Engineer: This site on L-rhamnose mutarotase from the Terrabacteria group mixes aromatic and aliphatic side chains with acidic ones. A nanobody has to cover greasy surface without leaving charges buried and unpaired.

The target sequence is MERACFTFEIYPDKADEYKQRHDEIWPELVEAIEDAGLKNYSLFRRENQVTAYVECHPDIATAFDKIGATEVNERWSKWFEDVILSLVDDNGDLYWADEVWHLD

The starting nanobody is EVQLVESGGGLVQPGGSLRLSCAASGFNFKHSIMSWVRQAPGKGLEWVATIGMSGSLKYYVDSVKGRFTISRDNAKKSLYLQMNSLRAEDTAVYYCARNKYHFFFGIKPHDFAHRGQGTLVTVSS

Structure prediction before any mutation:
């Protein structure tokens, strides 16, 4: 298992919409997330910055490949194009956070 | 700085084989989706193949299916393209490319953040 953490920004006036769309998450997407091996998936927001935390089974590469290849994830992502201000840095990378400490 | 350095190009006869390599540095290779693209003389860029982060998901343009195999070695930060049964129409400059993330966990096909300088493959009698 590997822990993934990355951040991104939403439009400042879209926080309620961001939450509402997740509250109404599609059942097909929930299934795809579970089948990919994503567990304990949390989204934290401070102002317009969102921090994503998720536990990947067996690892990040395998789980991200699985969910990223699904048609439902693509539809979900397109659904959010009017909410997400900035997903990636200038290099096209997610804003990964390093795990610097962990306690079981 | 991101660097992608292709090698292994050359002159080969029709029906021959070549193995292309790409040495990567300056980015998180194991968490990057990687592709090969090519440009034939006088043509635009053509997507050839894409490989997922783990190396188990592989996608190919129809014209190379069954002949080309994309692979990666995350420990060596290297991307490969094994090209078998080469044809004249495979003549091109081949580029190693890193895909951009465009949405949650996923990429938009054929959209690349970085591309190397390329390696020339010539298939001729």
């Amino acid at each position: 298992m590997e822990r993934a953490c990355f951040t991104f920004e939403i439009y400042p006036d879209k926080a309620d919409e961001y939450k509402q769309r997740h509250d109404e998450i599609w059942p097909e997407l929930v299934e795809a997330i579970e089948d990919a091996g994503l567990k304990n998936y949390s989204l934290f927001r401070r102002e317009n910055q969102v921090t994503a935390y998720v536990e990947c089974h067996p690892d990040i590469a395998t789980a991200f490949d699985k969910i990223g290849a699904t048609e439902v994830n693509e539809r979900w992502s397109k659904w959010f194009e009017d909410v997400i201000l900035s997903l990636v840095d200038d290099n096209g990378d997610l804003y990964w956070a390093d795990e610097v400490w962990h306690l079981d | 700085e991101v660097q992608l350095v292709e090698s292994g190009g050359g002159l080969v006869q029709p029906g021959g084989s070549l193995r292309l390599s790409c040495a990567a540095s300056g980015f998180n290779f194991k968490h990057s989706i990687m592709s090969w693209v090519r440009q034939a003389p006088g043509k635009g860029l053509e997507w050839v193949a894409t490989i997922g982060m783990s190396g188990s998901l592989k996608y190919y343009v129809d014209s190379v299916k069954g002949r080309f195999t994309i692979s990666r070695d995350n420990a060596k930060k290297s991307l490969y393209l094994q090209m078998n049964s080469l044809r004249a129409e495979d003549t091109a400059v081949y580029y190693c490319a890193r895909n951009k993330y465009h949405f949650f966990f996923g990429i938009k096909p054929h959209d690349f953040a970085h591309r190397g300088q390329g390696t020339l493959v010539t298939v001729s009698s």

Analyst: All structures and outcomes here are computed predictions, not measurements. Numbering runs sequentially along each chain, and residues are the binder's unless I assign them to the target.

Engineer: Is M53H with S54N, in CDR2, favourable or unfavourable for binding?

Analyst: Strongly unfavourable, as predicted against the starting design. His53 gains a hydrogen bond to target Asp65 but loses methionine's contact with target Phe64. Asn54 moves its side-chain hydrogen bond from target Asp65 to Thr62. The new polar contacts may not repay the lost hydrophobic one.

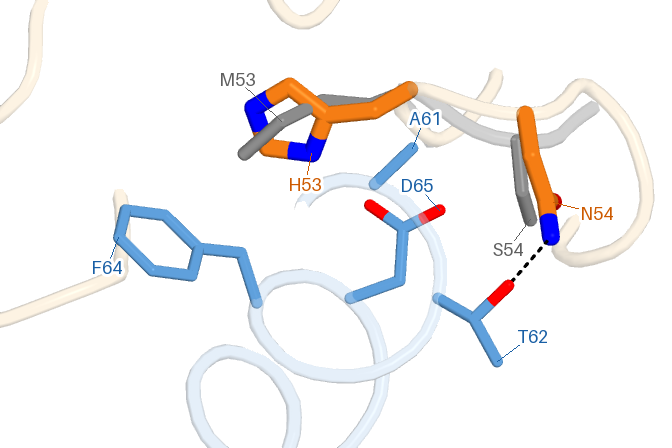
M53H and S54N beside target Phe64 and Asp65, with old side chains gray, new ones orange and target residues blue. Each close-up shows one of several predicted models, with close polar atoms joined by dashes; the text follows the consensus of the predictions, so the two can differ.

Engineer: Is binding preserved with M53K plus A113N in CDR3?

Analyst: No, predicted binding is greatly reduced. Neither new residue can be placed reliably, so contacts cannot explain it, though a charge may be unwelcome beside target Phe64.

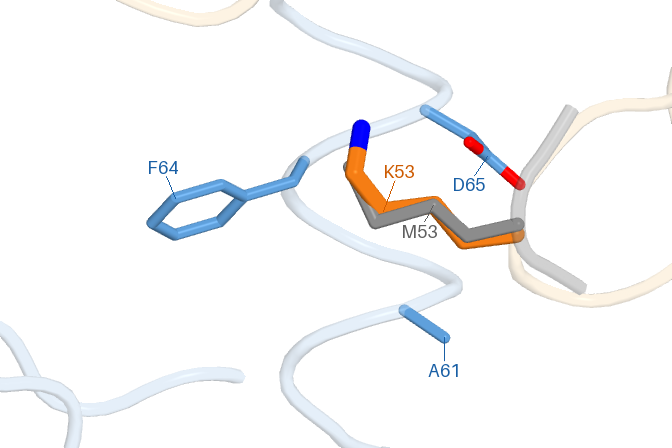
M53K near target Ala61, Phe64 and Asp65.

Engineer: Does S54N with R98H in CDR3 outperform the starting design?

Analyst: No, it is predicted to fall far short. Asn54 again bonds to target Thr62. His98 replaces arginine's salt bridge to target Asp93 with a hydrogen bond, probably a weaker attraction. Either edit could be responsible.

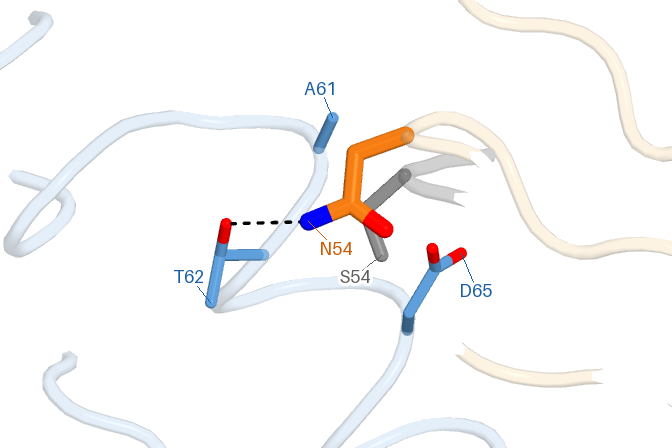
S54N near target Ala61, Thr62 and Asp65.

Engineer: Summarise the binding consequence of R98F with H102T, both in CDR3.

Analyst: Reduced binding, by prediction. Phe98 rests against target Asn91 but cannot hydrogen-bond to its backbone or pair with target Asp93. Position 102 only grazes target Leu87 either way, making the lost arginine the likelier cause.

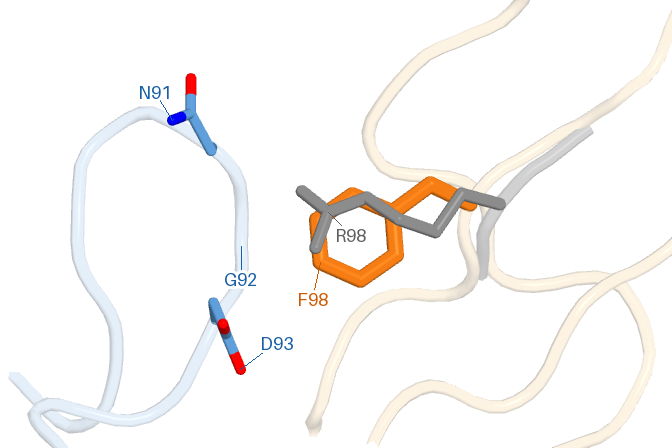
R98F near target Asn91, Gly92 and Asp93.

Engineer: Judge F104Y with F105L in CDR3: does binding drop?

Analyst: Yes, modelled binding drops, and the pose shifts. Tyr104 hydrogen-bonds to target His22 and Trp76, but Leu105 gives up phenylalanine's contacts with target Phe6, Leu38, Tyr41, Phe64 and Ile67. Leucine may be too small for that hydrophobic patch.

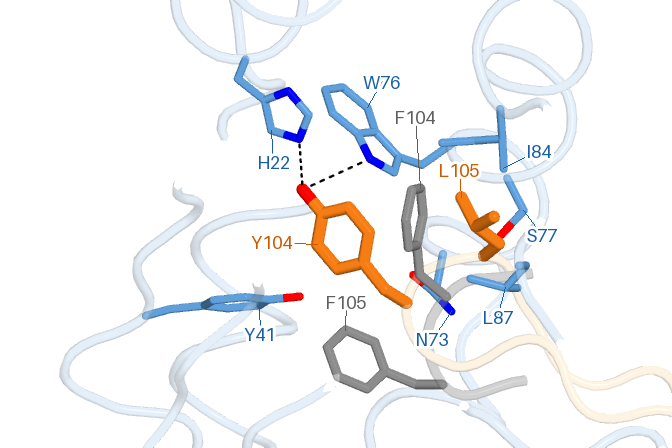
F104Y and F105L near target His22, Tyr41 and Trp76.

Engineer: Is H31Y in CDR1 with F103Y in CDR3 favourable or unfavourable?

Analyst: Favourable in the prediction, making this the best design so far. Phe103 lay against target Glu74 and Ser77. Tyr103 instead sits among target Phe8, Trp76, Phe80 and Ile84 and hydrogen-bonds to target Tyr18 and His22, a setting that suits a ring with a polar tip. Tyr31 keeps histidine's contacts with target Ile60 and Trp96. Both edits carry forward, their separate contributions unresolved.

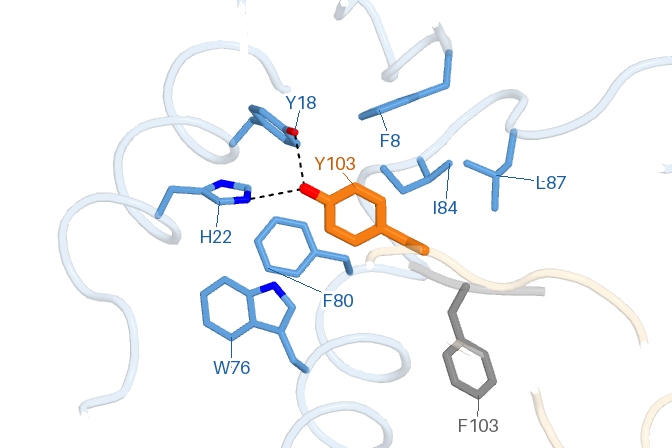
F103Y near target Tyr18, His22, Trp76 and Phe80.

Engineer: Is binding preserved with Y31H plus Y101P in CDR3?

Analyst: No, it is predicted to weaken. Position 31 keeps its partners, while Pro101 retains target Val88 but loses target Leu94. Proline may also constrain the loop, though the reversion could contribute.

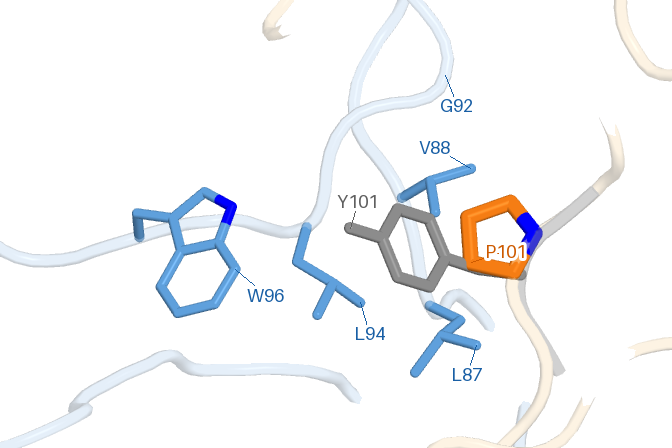
Y101P near target Val88 and Leu94.

Engineer: Does G26D in CDR1 with Y103N outperform the best design so far?

Analyst: No, its computed binding is far worse. Asn103 hydrogen-bonds to target Asn73 but abandons the aromatic cluster that held tyrosine, probably a costly vacancy. Gly26 brushed target Asn91, whereas Asp26 finds no lasting partner.

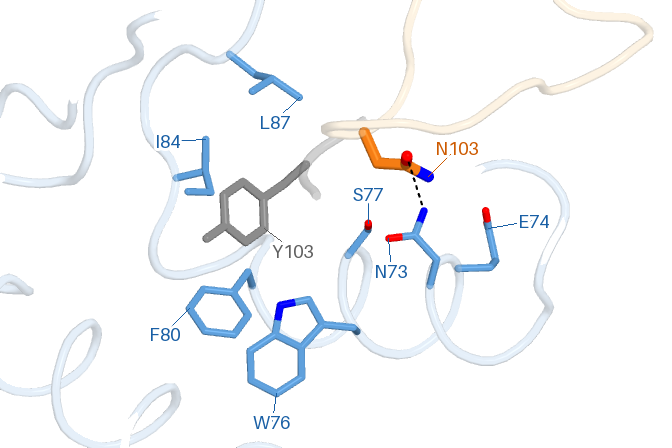
Y103N near target Asn73, Trp76 and Ser77.

Engineer: Summarise the effect of Y103H with G106I in CDR3.

Analyst: Reduced binding is expected. His103 still meets target Phe8, Phe80 and Ile84 but loses the hydrogen bonds to target Tyr18 and His22, perhaps for lack of reach. Ile106, like glycine, only skims the target.

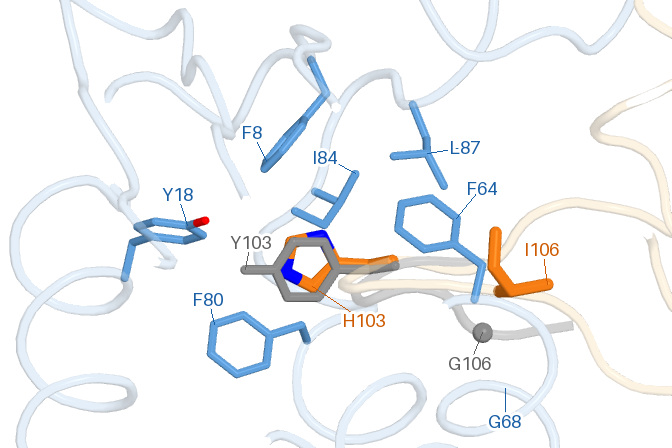
Y103H and G106I near target Phe8, Tyr18, Gly68 and Phe80.

Engineer: Judge G26S with N28E in CDR1: does binding drop?

Analyst: No, it holds about steady in the model, and neither edit is kept. Ser26 remains marginal. Glu28 adds contact with target Asp93, but their hydrogen bond uses the binder's backbone, which may explain the tolerance.

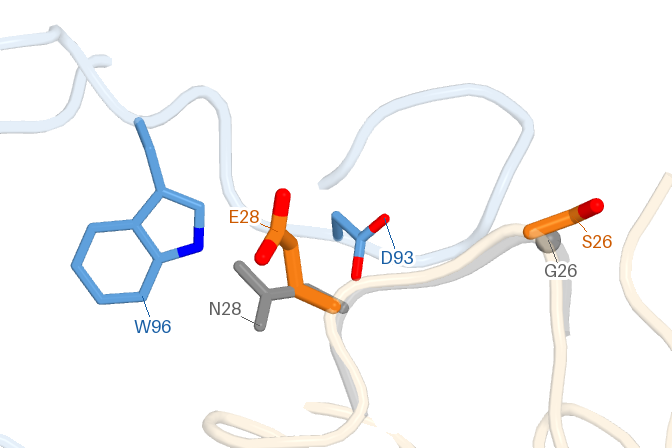
N28E and G26S with target Asp93 and Trp96.

Engineer: Is L57R in CDR2 with F105D favourable or unfavourable?

Analyst: Unfavourable, as modelled. Arg57 keeps target Asp65 and adds target Lys66. Asp105 retains target Phe64 but loses target Phe6, Tyr41 and Ile67. A short carboxylate probably pays to shed water there and gains little back.

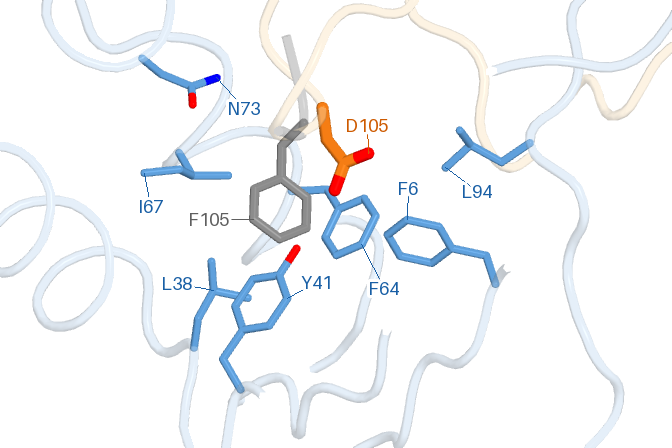
F105D near target Phe6, Tyr41, Phe64 and Ile67.

Engineer: Is binding preserved with Y101V and K108R in CDR3?

Analyst: Preserved and improved, the prediction says, so both carry forward. Val101 keeps tyrosine's contacts with target Val88 and Leu94, suggesting a ring is unnecessary. Lys108 formed a salt bridge with target Glu81; Arg108 pairs with both target Glu74 and Glu81 and hydrogen-bonds to target Ser77. Its broad guanidinium group plausibly helps, although neither edit appears alone.

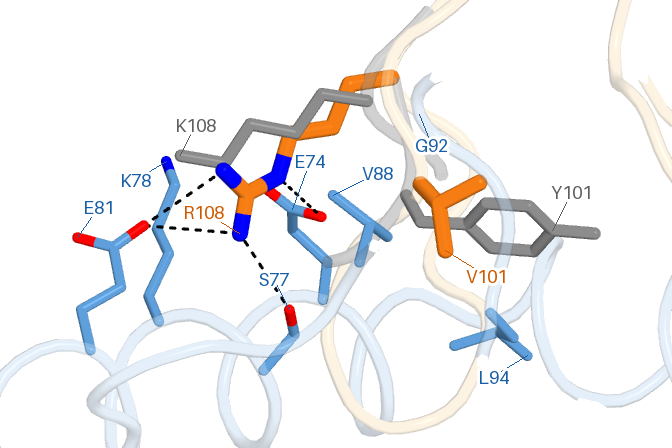
Y101V and K108R near target Glu74, Glu81, Val88 and Leu94.

Engineer: Does R98H with R108N outperform that design?

Analyst: No, it is predicted to underperform. His98 loses the salt bridge to target Asp93 and the bonds to the target backbone at Asn91 and Gly92. Asn108 makes no stable contact. Both acidic patches lose their positive partners, which probably accounts for the decline.

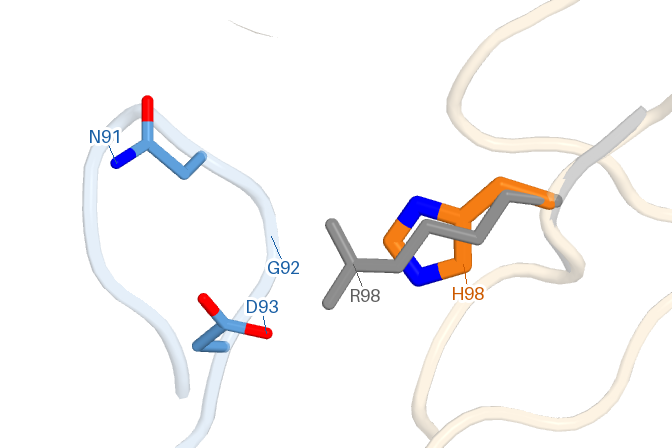
R98H near target Asn91, Gly92 and Asp93.

Engineer: Summarise what Y31I with R108S does to binding.

Analyst: It lowers predicted binding. Ile31 keeps target Trp96 but loses target Ile60. Serine, short and uncharged, cannot replace arginine's salt bridges to the target glutamates. Both losses may matter.

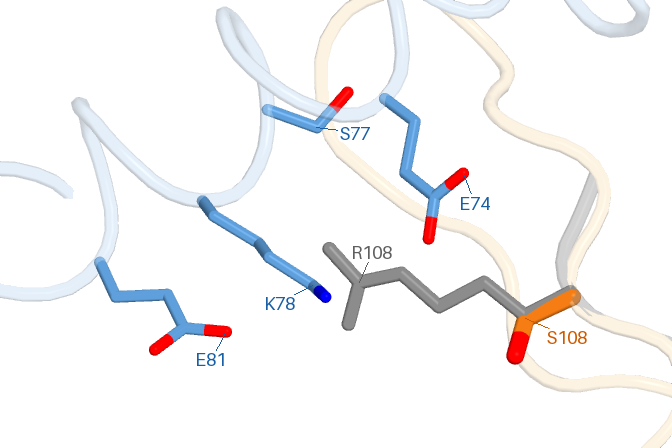
R108S near target Glu74, Ser77 and Glu81.

Engineer: Judge S54A with G106A: does binding drop?

Analyst: No, it climbs in the prediction, and both edits join the best design so far. Ala54 gives up serine's side-chain hydrogen bond to target Asp65, keeps the backbone one, and lies against target Thr62 as well as Ala61. A methyl may fit this helix surface well. Ala106 makes only glancing contacts but could stiffen CDR3. The credit cannot be divided.

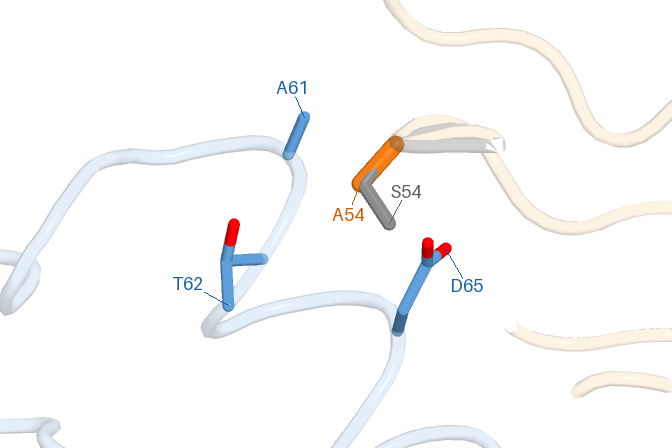
S54A near target Ala61, Thr62 and Asp65.

Engineer: Is Y31F with H102Y favourable or unfavourable?

Analyst: Neither; it looks neutral in the model and is not kept. Phe31 still meets target Ile60 and Trp96, suggesting the hydroxyl is dispensable. Position 102 stays at the fringe of target Ser77 and Leu87.

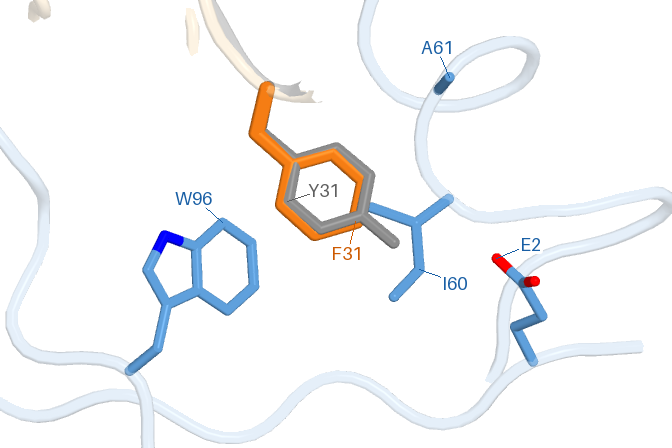
Y31F near target Ile60 and Trp96.

Engineer: Is binding preserved with L57T and F104W?

Analyst: No, computed binding is reduced. The shorter Thr57 scarcely reaches target Asp65 and Ala69, where leucine rested. Trp104 gains target Leu29 but no longer nestles against target Asn73, and Tyr103 loses target Leu87. The larger ring may disturb its neighbour, but either edit could be at fault.

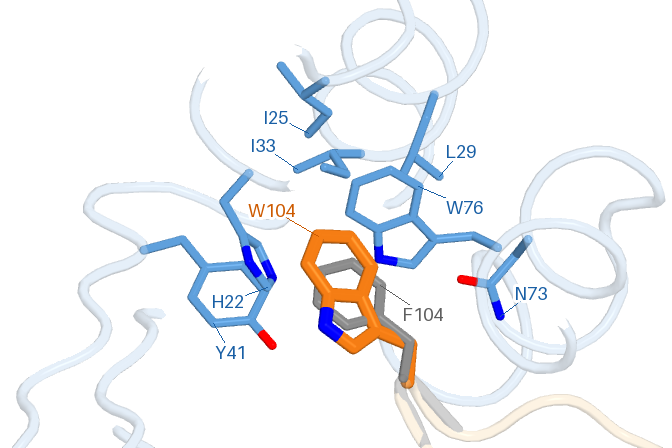
F104W near target Leu29, Ile33, Tyr41 and Trp76.

Engineer: Which candidate is best overall?

Analyst: The one carrying H31Y, S54A, Y101V, F103Y, G106A and K108R. It is predicted to bind far better than the start, with a confidently modelled interface.

Its sequence is EVQLVESGGGLVQPGGSLRLSCAASGFNFKYSIMSWVRQAPGKGLEWVATIGMAGSLKYYVDSVKGRFTISRDNAKKSLYLQMNSLRAEDTAVYYCARNKVHYFFAIRPHDFAHRGQGTLVTVSS

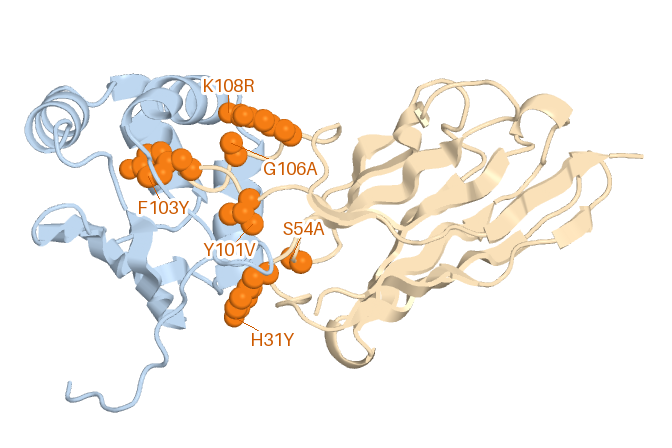
The final complex, with the target pale blue, the binder pale orange and side chains that differ from the start as orange spheres.

Engineer: What does this target want from a binder?

Analyst: The predictions favour an aromatic CDR3 core flanked by positive charges. Tyr103 combines ring packing with hydrogen bonds to target Tyr18 and His22. Phe104 lies against target Ile33, Tyr41 and Trp76, and Phe105 against target Phe6, Phe64 and Ile67. Arg98 pairs with target Asp93, and Arg108 with target Glu74 and Glu81.

Around them, the predictions favour an aromatic ring at 31, methionine at 53, a small alanine at 54 and 106, and nonpolar Leu57 and Val101. Positions 28 and 102 seem more tolerant. Because edits come in pairs, individual preferences remain inferences, but the predictions argue against polar replacements at 53, asparagine at 54, proline at 101, smaller side chains at 103 or 105, larger rings at 104, and losing either arginine.